The target is a DUF1508 domain-containing protein.

Target sequence: MAKYVMTKTSDNEFRWVLKAGNGEPLLTSETFTTKQNCRASIESSKKNLGDDSFKKLDSVRHQPYFTQVAGNHQPLATSEMYASAQSRDNGIESVRKNAPDAQIEDLT

Starting minibinder sequence: ESPLEALRRRLAARVKRYPTARRAYEAEEASPARFERLMRDVEANLSRYSEDERTLFKDVLYLYHMEKEERERRR

Modelled complex:
Amino acid sequence: MAKYVMTKTSDNEFRWVLKAGNGEPLLTSETFTTKQNCRASIESSKKNLGDDSFKKLDSVRHQPYFTQVAGNHQPLATSEMYASAQSRDNGIESVRKNAPDAQIEDLT
Amino acid sequence: ESPLEALRRRLAARVKRYPTARRAYEAEEASPARFERLMRDVEANLSRYSEDERTLFKDVLYLYHMEKEERERRR
């Protein structure tokens, strides 16, 4: 079962990671100063799953990845780097499939 | 304040405690070439960096990409 895993950073801020059922990290958020904002970001991630919600990007070493964005193009979360564009595209579909019903695991 | 300006402001504050992330932020401000050279090394050595600092690299990389998109749109 996929989960939004919320943790506390070394700077005492909050961050979430969407993990697939097999534990693979799909998305990692920015950090937030409050848990409330981190939870709100999770809700935004669940609502931004359309065709315009993912920017397909390449790292400086040419590894494909993607960033989830809100309607105003504000970045919500970023994927891991992938070995291929196909694997990156599969990761986007995995987010779309898993995010709506994923539960929050609060490890803070 | 635009979403990109807001991200830049938050990043300026967040990178102060992380020497390599601070250098990445400063390099991005300076030029695409400086940022790309630094990030090539960072990406080859990601295991040296905590998850917190890796998150900062991704945020700076987002700034880099948005500025690159803007330059390409003006062509």

Every structure and outcome here is a computed prediction, and none has been measured in an experiment.

Is the D52T+L61Y+Y62L mutant expected to bind the target worse than the starting sequence?

Prediction: Yes, far worse. In the starting binder, all three positions lie on helix 4. Asp52 forms a salt bridge with target Arg15 and hydrogen bonds with target Ser10, Leu61 rests against target Ser59 and Tyr65, and Tyr62 covers target Thr67, Val69 and Pro75. The mutant cannot be placed reliably on the target, and the blame cannot be divided among its swaps. The start remains the parent sequence, the one on which new swaps are made.

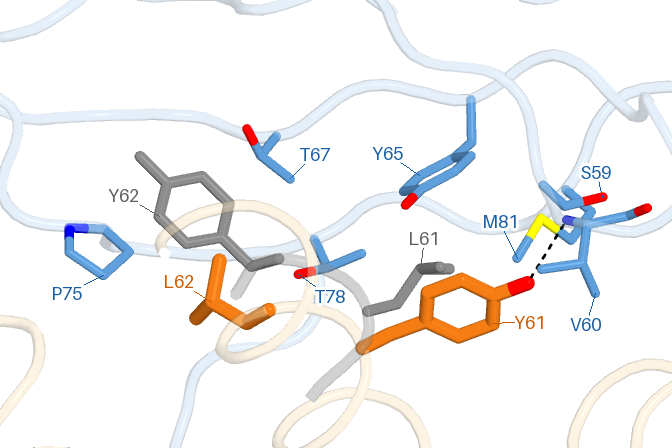
Y62L and L61Y near target Ser59, Tyr65, Thr67 and Pro75, with old side chains in gray, new ones in orange and target residues in blue. Each close-up shows one of several predicted models, with close polar atoms joined by dashes; a bond that most other predictions lack is treated as absent in the text.

Would you expect R17K+Y18F+H65N to hold the target more firmly than the parent sequence does?

Prediction: No, less firmly. In a binder loop, Arg17 loses its salt bridge to target Asp11, and Tyr18 loses its hydrogen bonds to target Ser10 and Asp11. On helix 4, Asn65 keeps histidine's contacts with target Leu57 and Tyr65 but misses the backbone of target Asp58. These lost polar contacts may all contribute, and the swaps are dropped.

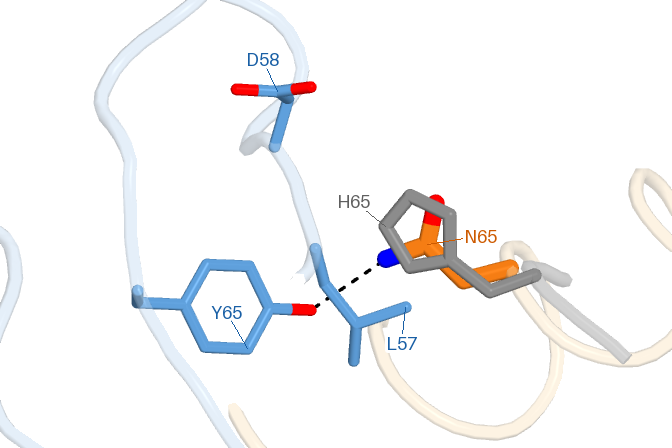
H65N beside target Leu57, Asp58 and Tyr65.

Does Y62E leave predicted binding better or worse than in the parent sequence?

Prediction: Worse, by a wide margin. Binder Tyr62 lies across target Thr67, Val69 and Pro75 and hydrogen-bonds to the backbone of target His73. With glutamate there, no dependable bound arrangement emerges. A small, charged side chain is probably a poor substitute for an aromatic ring on this largely nonpolar patch, and Tyr62 stays.

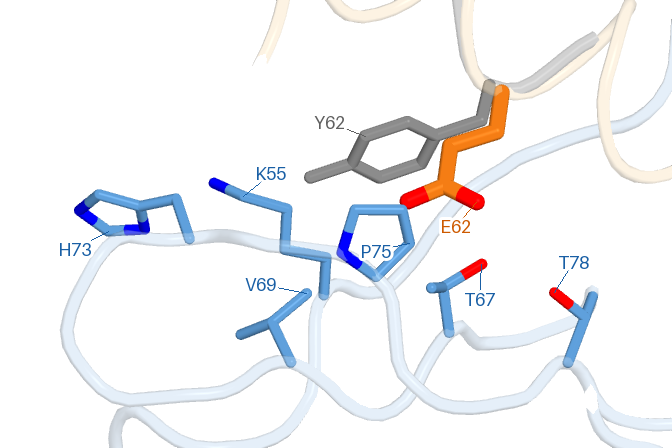
Y62E laid onto the parent's pose, with target Thr67, Val69, His73 and Pro75.

Is R10I a predicted gain-of-affinity swap?

Prediction: No, it sharply reduces affinity. Arg10, on binder helix 1, forms a salt bridge with target Glu30. Isoleucine has neither the charge nor the reach for that, which is a plausible cause, although the mutant's placement is too uncertain to show its contacts. The parent sequence is unchanged.

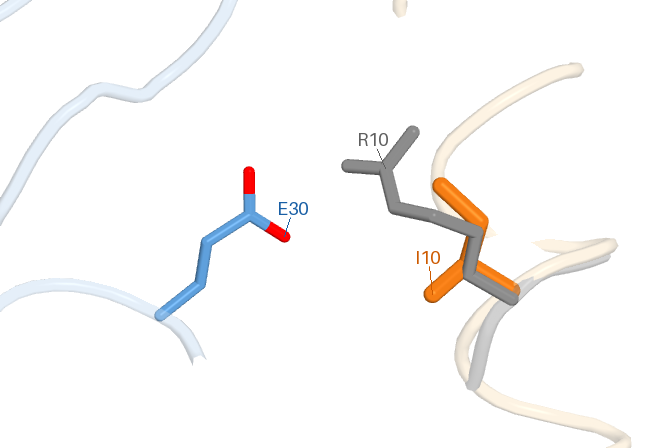
R10I superimposed on the parent's pose, next to target Glu30.

Is K58M expected to make the binder stickier toward the target?

Prediction: Yes, likely stickier. Lys58, on binder helix 4, pairs with target Glu80 and hydrogen-bonds to the backbone of target Ser79. Methionine gives up both, keeps the contact with target Thr78 and adds packing against target Tyr65 and Met81. This site seems to reward nonpolar packing more than a salt bridge, perhaps because lysine must shed water to sit there. K58M joins the parent sequence.

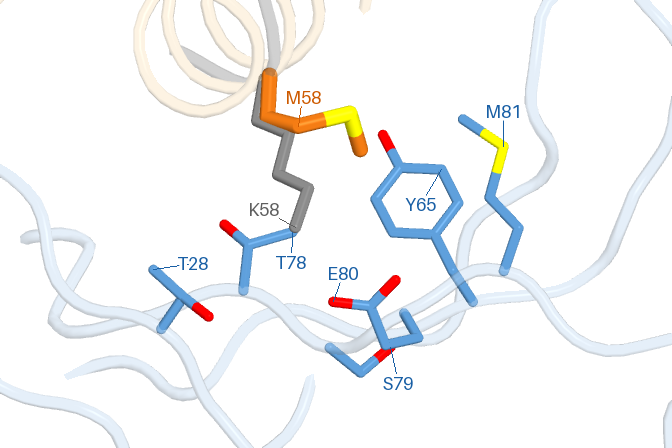
K58M among target Tyr65, Thr78, Ser79, Glu80 and Met81.

Would E51L hurt the binder's modelled grip on the target?

Prediction: No, it would improve it. Glu51, also on binder helix 4, forms a salt bridge with target Arg15. Leucine still lies against that arginine and now meets target Thr28 too. Arginine's carbon stem and threonine's methyl group can both suit a nonpolar neighbor, and binder Asp52 already offers the arginine a negative charge, which may make Glu51 dispensable. E51L is carried forward.

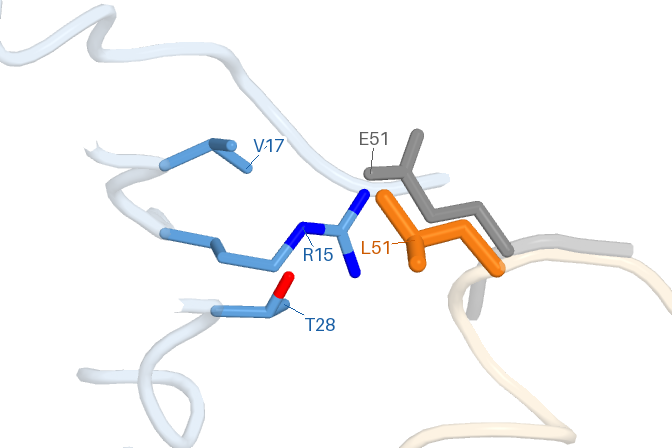
E51L with target Arg15, Val17 and Thr28.

Is the Y18F+Y25F+H65D mutant predicted to bind worse than the parent sequence?

Prediction: Yes, worse. Without its hydroxyl, binder residue 18 still touches target Asp11 but loses its hydrogen bonds. Position 25, on binder helix 2, makes no lasting target contact in either form. Binder Asp65 gains a hydrogen bond to target Tyr65 but loses the one to the backbone of target Asp58, whose negative side chain may also repel it. No single swap can be blamed, and none is kept.

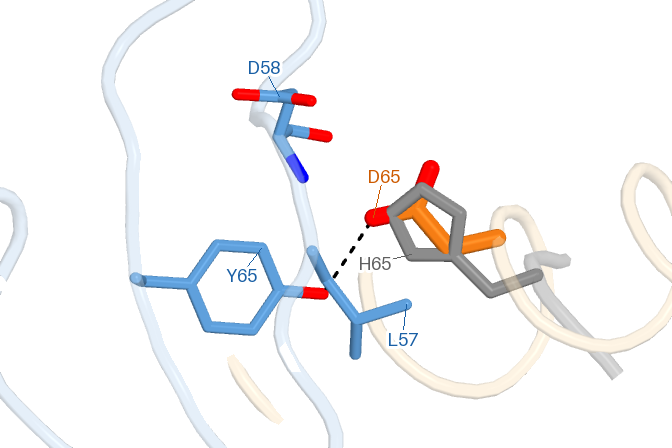
H65D alongside target Leu57, Asp58 and Tyr65.

What do you think: does D59N+M66W leave the target more firmly bound in the computed complex?

Prediction: Yes, more firmly. On binder helix 4, Met66 leans on target Lys55, whereas Trp66 lies against target His73, a reasonable partner for a broad aromatic ring. Binder Asp59 has no consistent contact, and Asn59 only grazes target Glu30 and Pro75. Elsewhere, binder Pro3 and Arg10 gain hydrogen bonds to target Gln74, while binder Asp52 loses those to target Ser10. This mutant cannot separate the two swaps, and both enter the parent sequence.

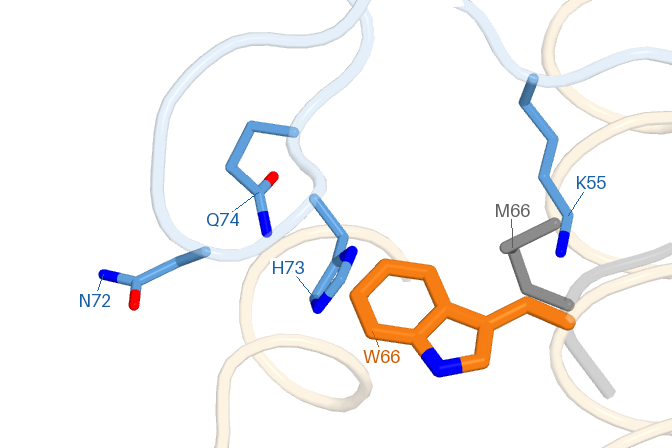
M66W near target Lys55, Asn72, His73 and Gln74.

Should we expect better or worse binding from T55K+H65Q?

Prediction: Much worse. Binder Thr55, on helix 4, brushes target Thr28, Ser29, Glu30 and Thr78, and the lysine replacing it settles against Thr28. Binder Gln65 scarcely reaches target Leu57 and loses the backbone hydrogen bond to target Asp58. A long, charged residue may fit poorly at binder position 55, the loosened hold at 65 may matter, or both. The parent sequence stands.

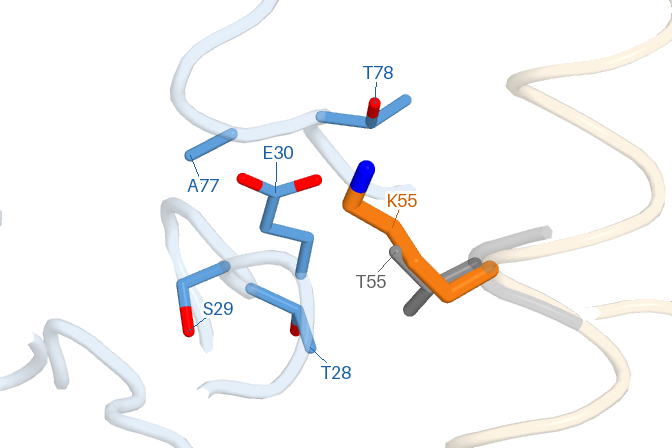
T55K among target Thr28, Ser29, Glu30 and Thr78.

Does L7A+R14L+M39R bring a gain in computed affinity?

Prediction: No, affinity falls steeply. On binder helix 1, Leu7 rests on target Pro75, while Arg14 forms a salt bridge with target Glu30 and hydrogen bonds with target Thr31. On binder helix 3, Met39 meets target Val60. The swaps shrink one nonpolar residue, remove a paired charge and put a charge beside valine. Any of these could hurt, but there is no trustworthy complex to inspect, and all are discarded.

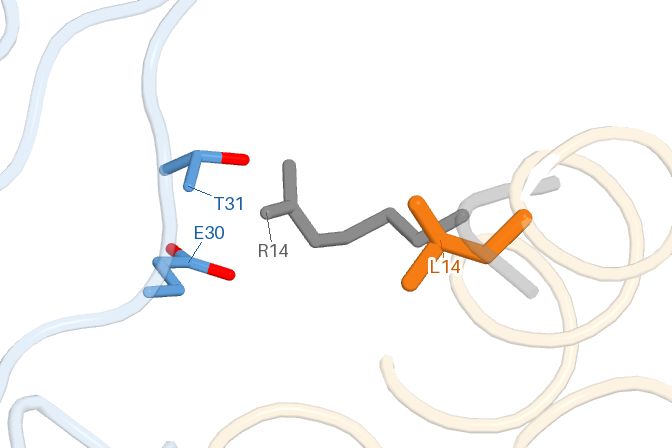
R14L overlaid on the parent's pose, with target Glu30 and Thr31.

Is L46F predicted to make the binder stickier?

Prediction: No, likely unchanged. Position 46, on binder helix 3, touches target Met81 with either leucine or phenylalanine. Some contacts elsewhere appear and others vanish, but the larger ring finds no new partner. The parent sequence keeps its leucine.

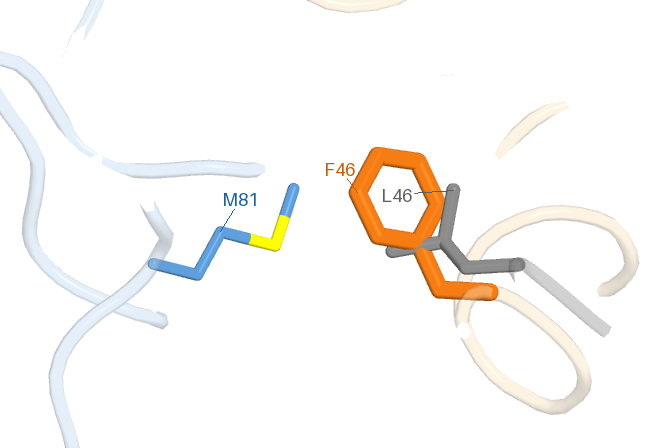
L46F against target Met81.

Would R17K+L46F+T55V weaken the binder's predicted grip?

Prediction: No, it would improve it. In the binder loop, Arg17 now pairs with target Glu13, and Lys17 pairs with both Glu13 and Asp11. Binder Phe46 stays on target Met81. At binder position 55, valine replaces threonine's hydroxyl with a methyl, turning glancing contacts into packing against target Thr28 and Thr78. Since L46F alone changes little, the gain probably involves R17K, T55V or the combination. All three are carried forward.

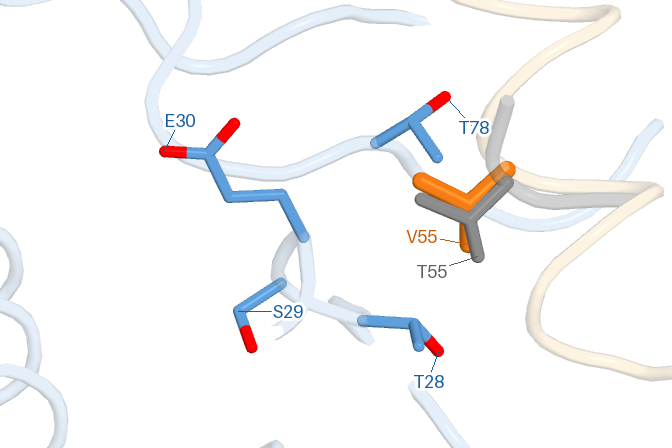
T55V beside target Thr28, Ser29, Glu30 and Thr78.

Is the H65K mutant expected to bind the target worse?

Prediction: No, about equally. Like histidine, lysine lies along target Leu57 and hydrogen-bonds to the backbone of target Asp58. The asparagine, aspartate and glutamine mutants all lack that bond, which suggests it matters, though each carries other swaps too. Binder His65 is retained.

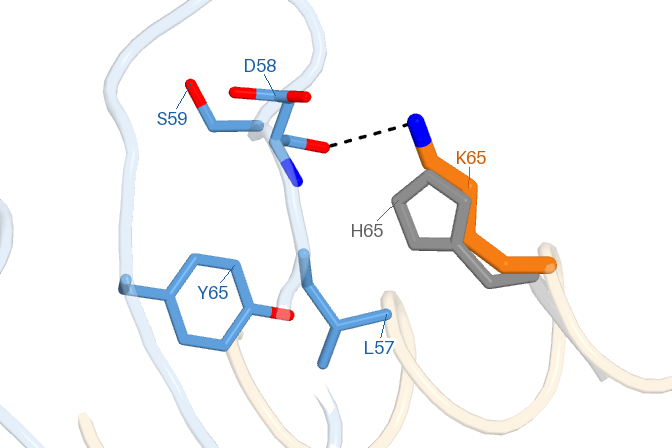
H65K with target Leu57, Asp58, Ser59 and Tyr65.

Do you expect A44L to leave the target bound more firmly than the parent sequence does?

Prediction: No, about as firmly. Ala44, on binder helix 3, only just reaches target Arg61, and leucine makes fuller contact with it. Touching a flexible side chain at what may be the rim of the interface apparently adds little. The swap is not adopted.

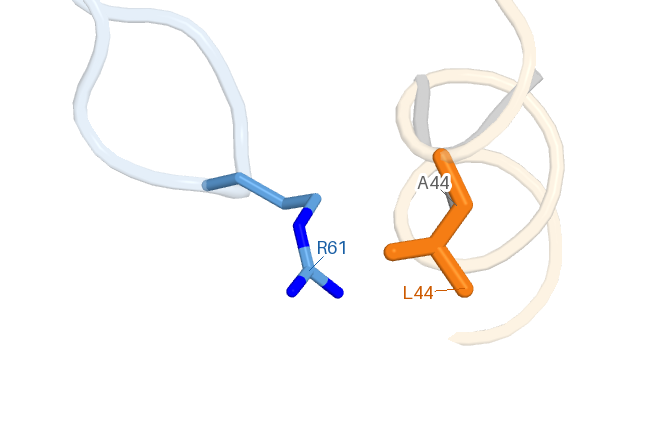
A44L next to target Arg61.

Does W66M make modelled binding better or worse?

Prediction: Worse. Restoring methionine trades the contact with target His73 for the earlier one with target Lys55, and binder Asn59 loses its packing against target Pro75. This reversal isolates binder position 66 and shows that tryptophan contributes in the present sequence, plausibly through its ring meeting the histidine. Trp66 stays.

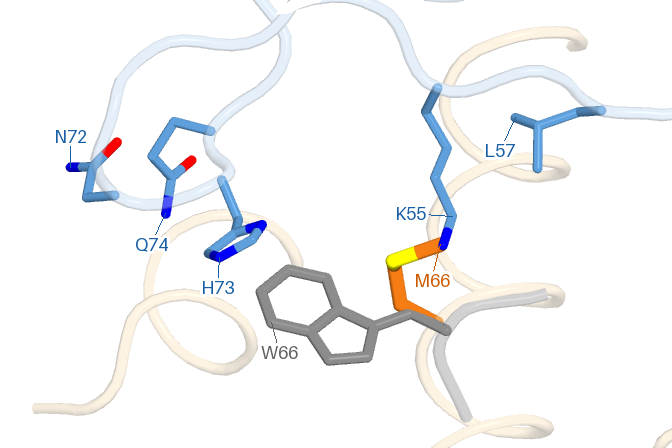
W66M near target Lys55, Leu57 and His73.

Is M58L a swap that raises predicted affinity?

Prediction: No, affinity is essentially unchanged. Leucine meets the same target residues as methionine, Tyr65, Thr78 and Met81, and its backbone keeps the hydrogen bond to that tyrosine. Together with K58M, this suggests that the site favors a medium-sized nonpolar side chain and has no special need for sulfur. The parent sequence keeps Met58.

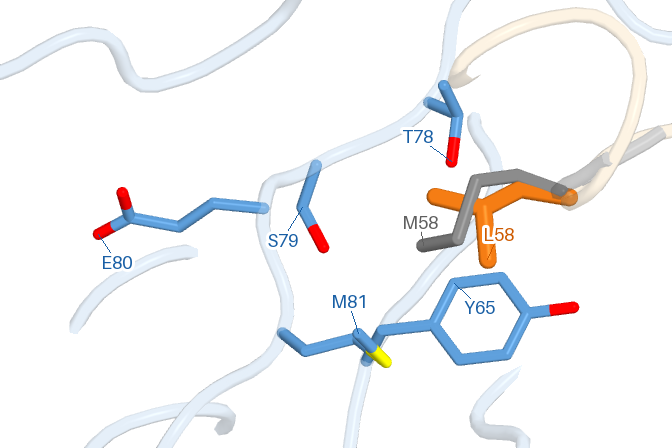
M58L among target Tyr65, Thr78 and Met81.

The best design overall carries R17K+L46F+E51L+T55V+K58M+D59N+M66W. It is predicted to bind far better than the start, with a confidently modelled interface.

Final sequence: ESPLEALRRRLAARVKKYPTARRAYEAEEASPARFERLMRDVEANFSRYSLDERVLFMNVLYLYHWEKEERERRR

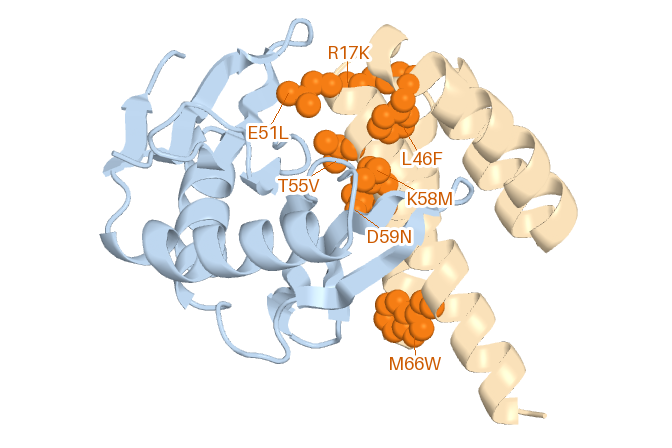
The whole final complex, with the target in pale blue, the binder in pale orange and side chains that differ from the start as orange spheres.

The predictions favor a binder whose helix 4 presents a largely nonpolar face. That means leucine at 51 against target Arg15 and Thr28, methionine or leucine at 58 against target Tyr65, Thr78 and Met81, tyrosine at 62 over target Thr67, Val69 and Pro75, and tryptophan at 66 beside target His73. Valine at binder position 55 fits this pattern, although its effect is never isolated. At binder position 65, histidine and lysine both serve, each reaching the backbone of target Asp58.

Around that face, the favored design keeps polar partners. Binder Arg10 ends up hydrogen-bonded to target Gln74, Arg14 pairs with target Glu30, Lys17 with target Asp11 and Glu13, and Asp52 with target Arg15. Binder Glu43, never swapped, holds the target stretch from Ser59 to Arg61.

The predictions argue most directly against glutamate at binder position 62 and isoleucine at 10, and also against going back to Glu51, Lys58 or Met66. Less certainly, they warn against removing the hydroxyl of binder Tyr18, placing lysine at 55 or losing the hydrogen bond from 65. Extra bulk at binder position 44 or 46 brings no clear predicted benefit on its own.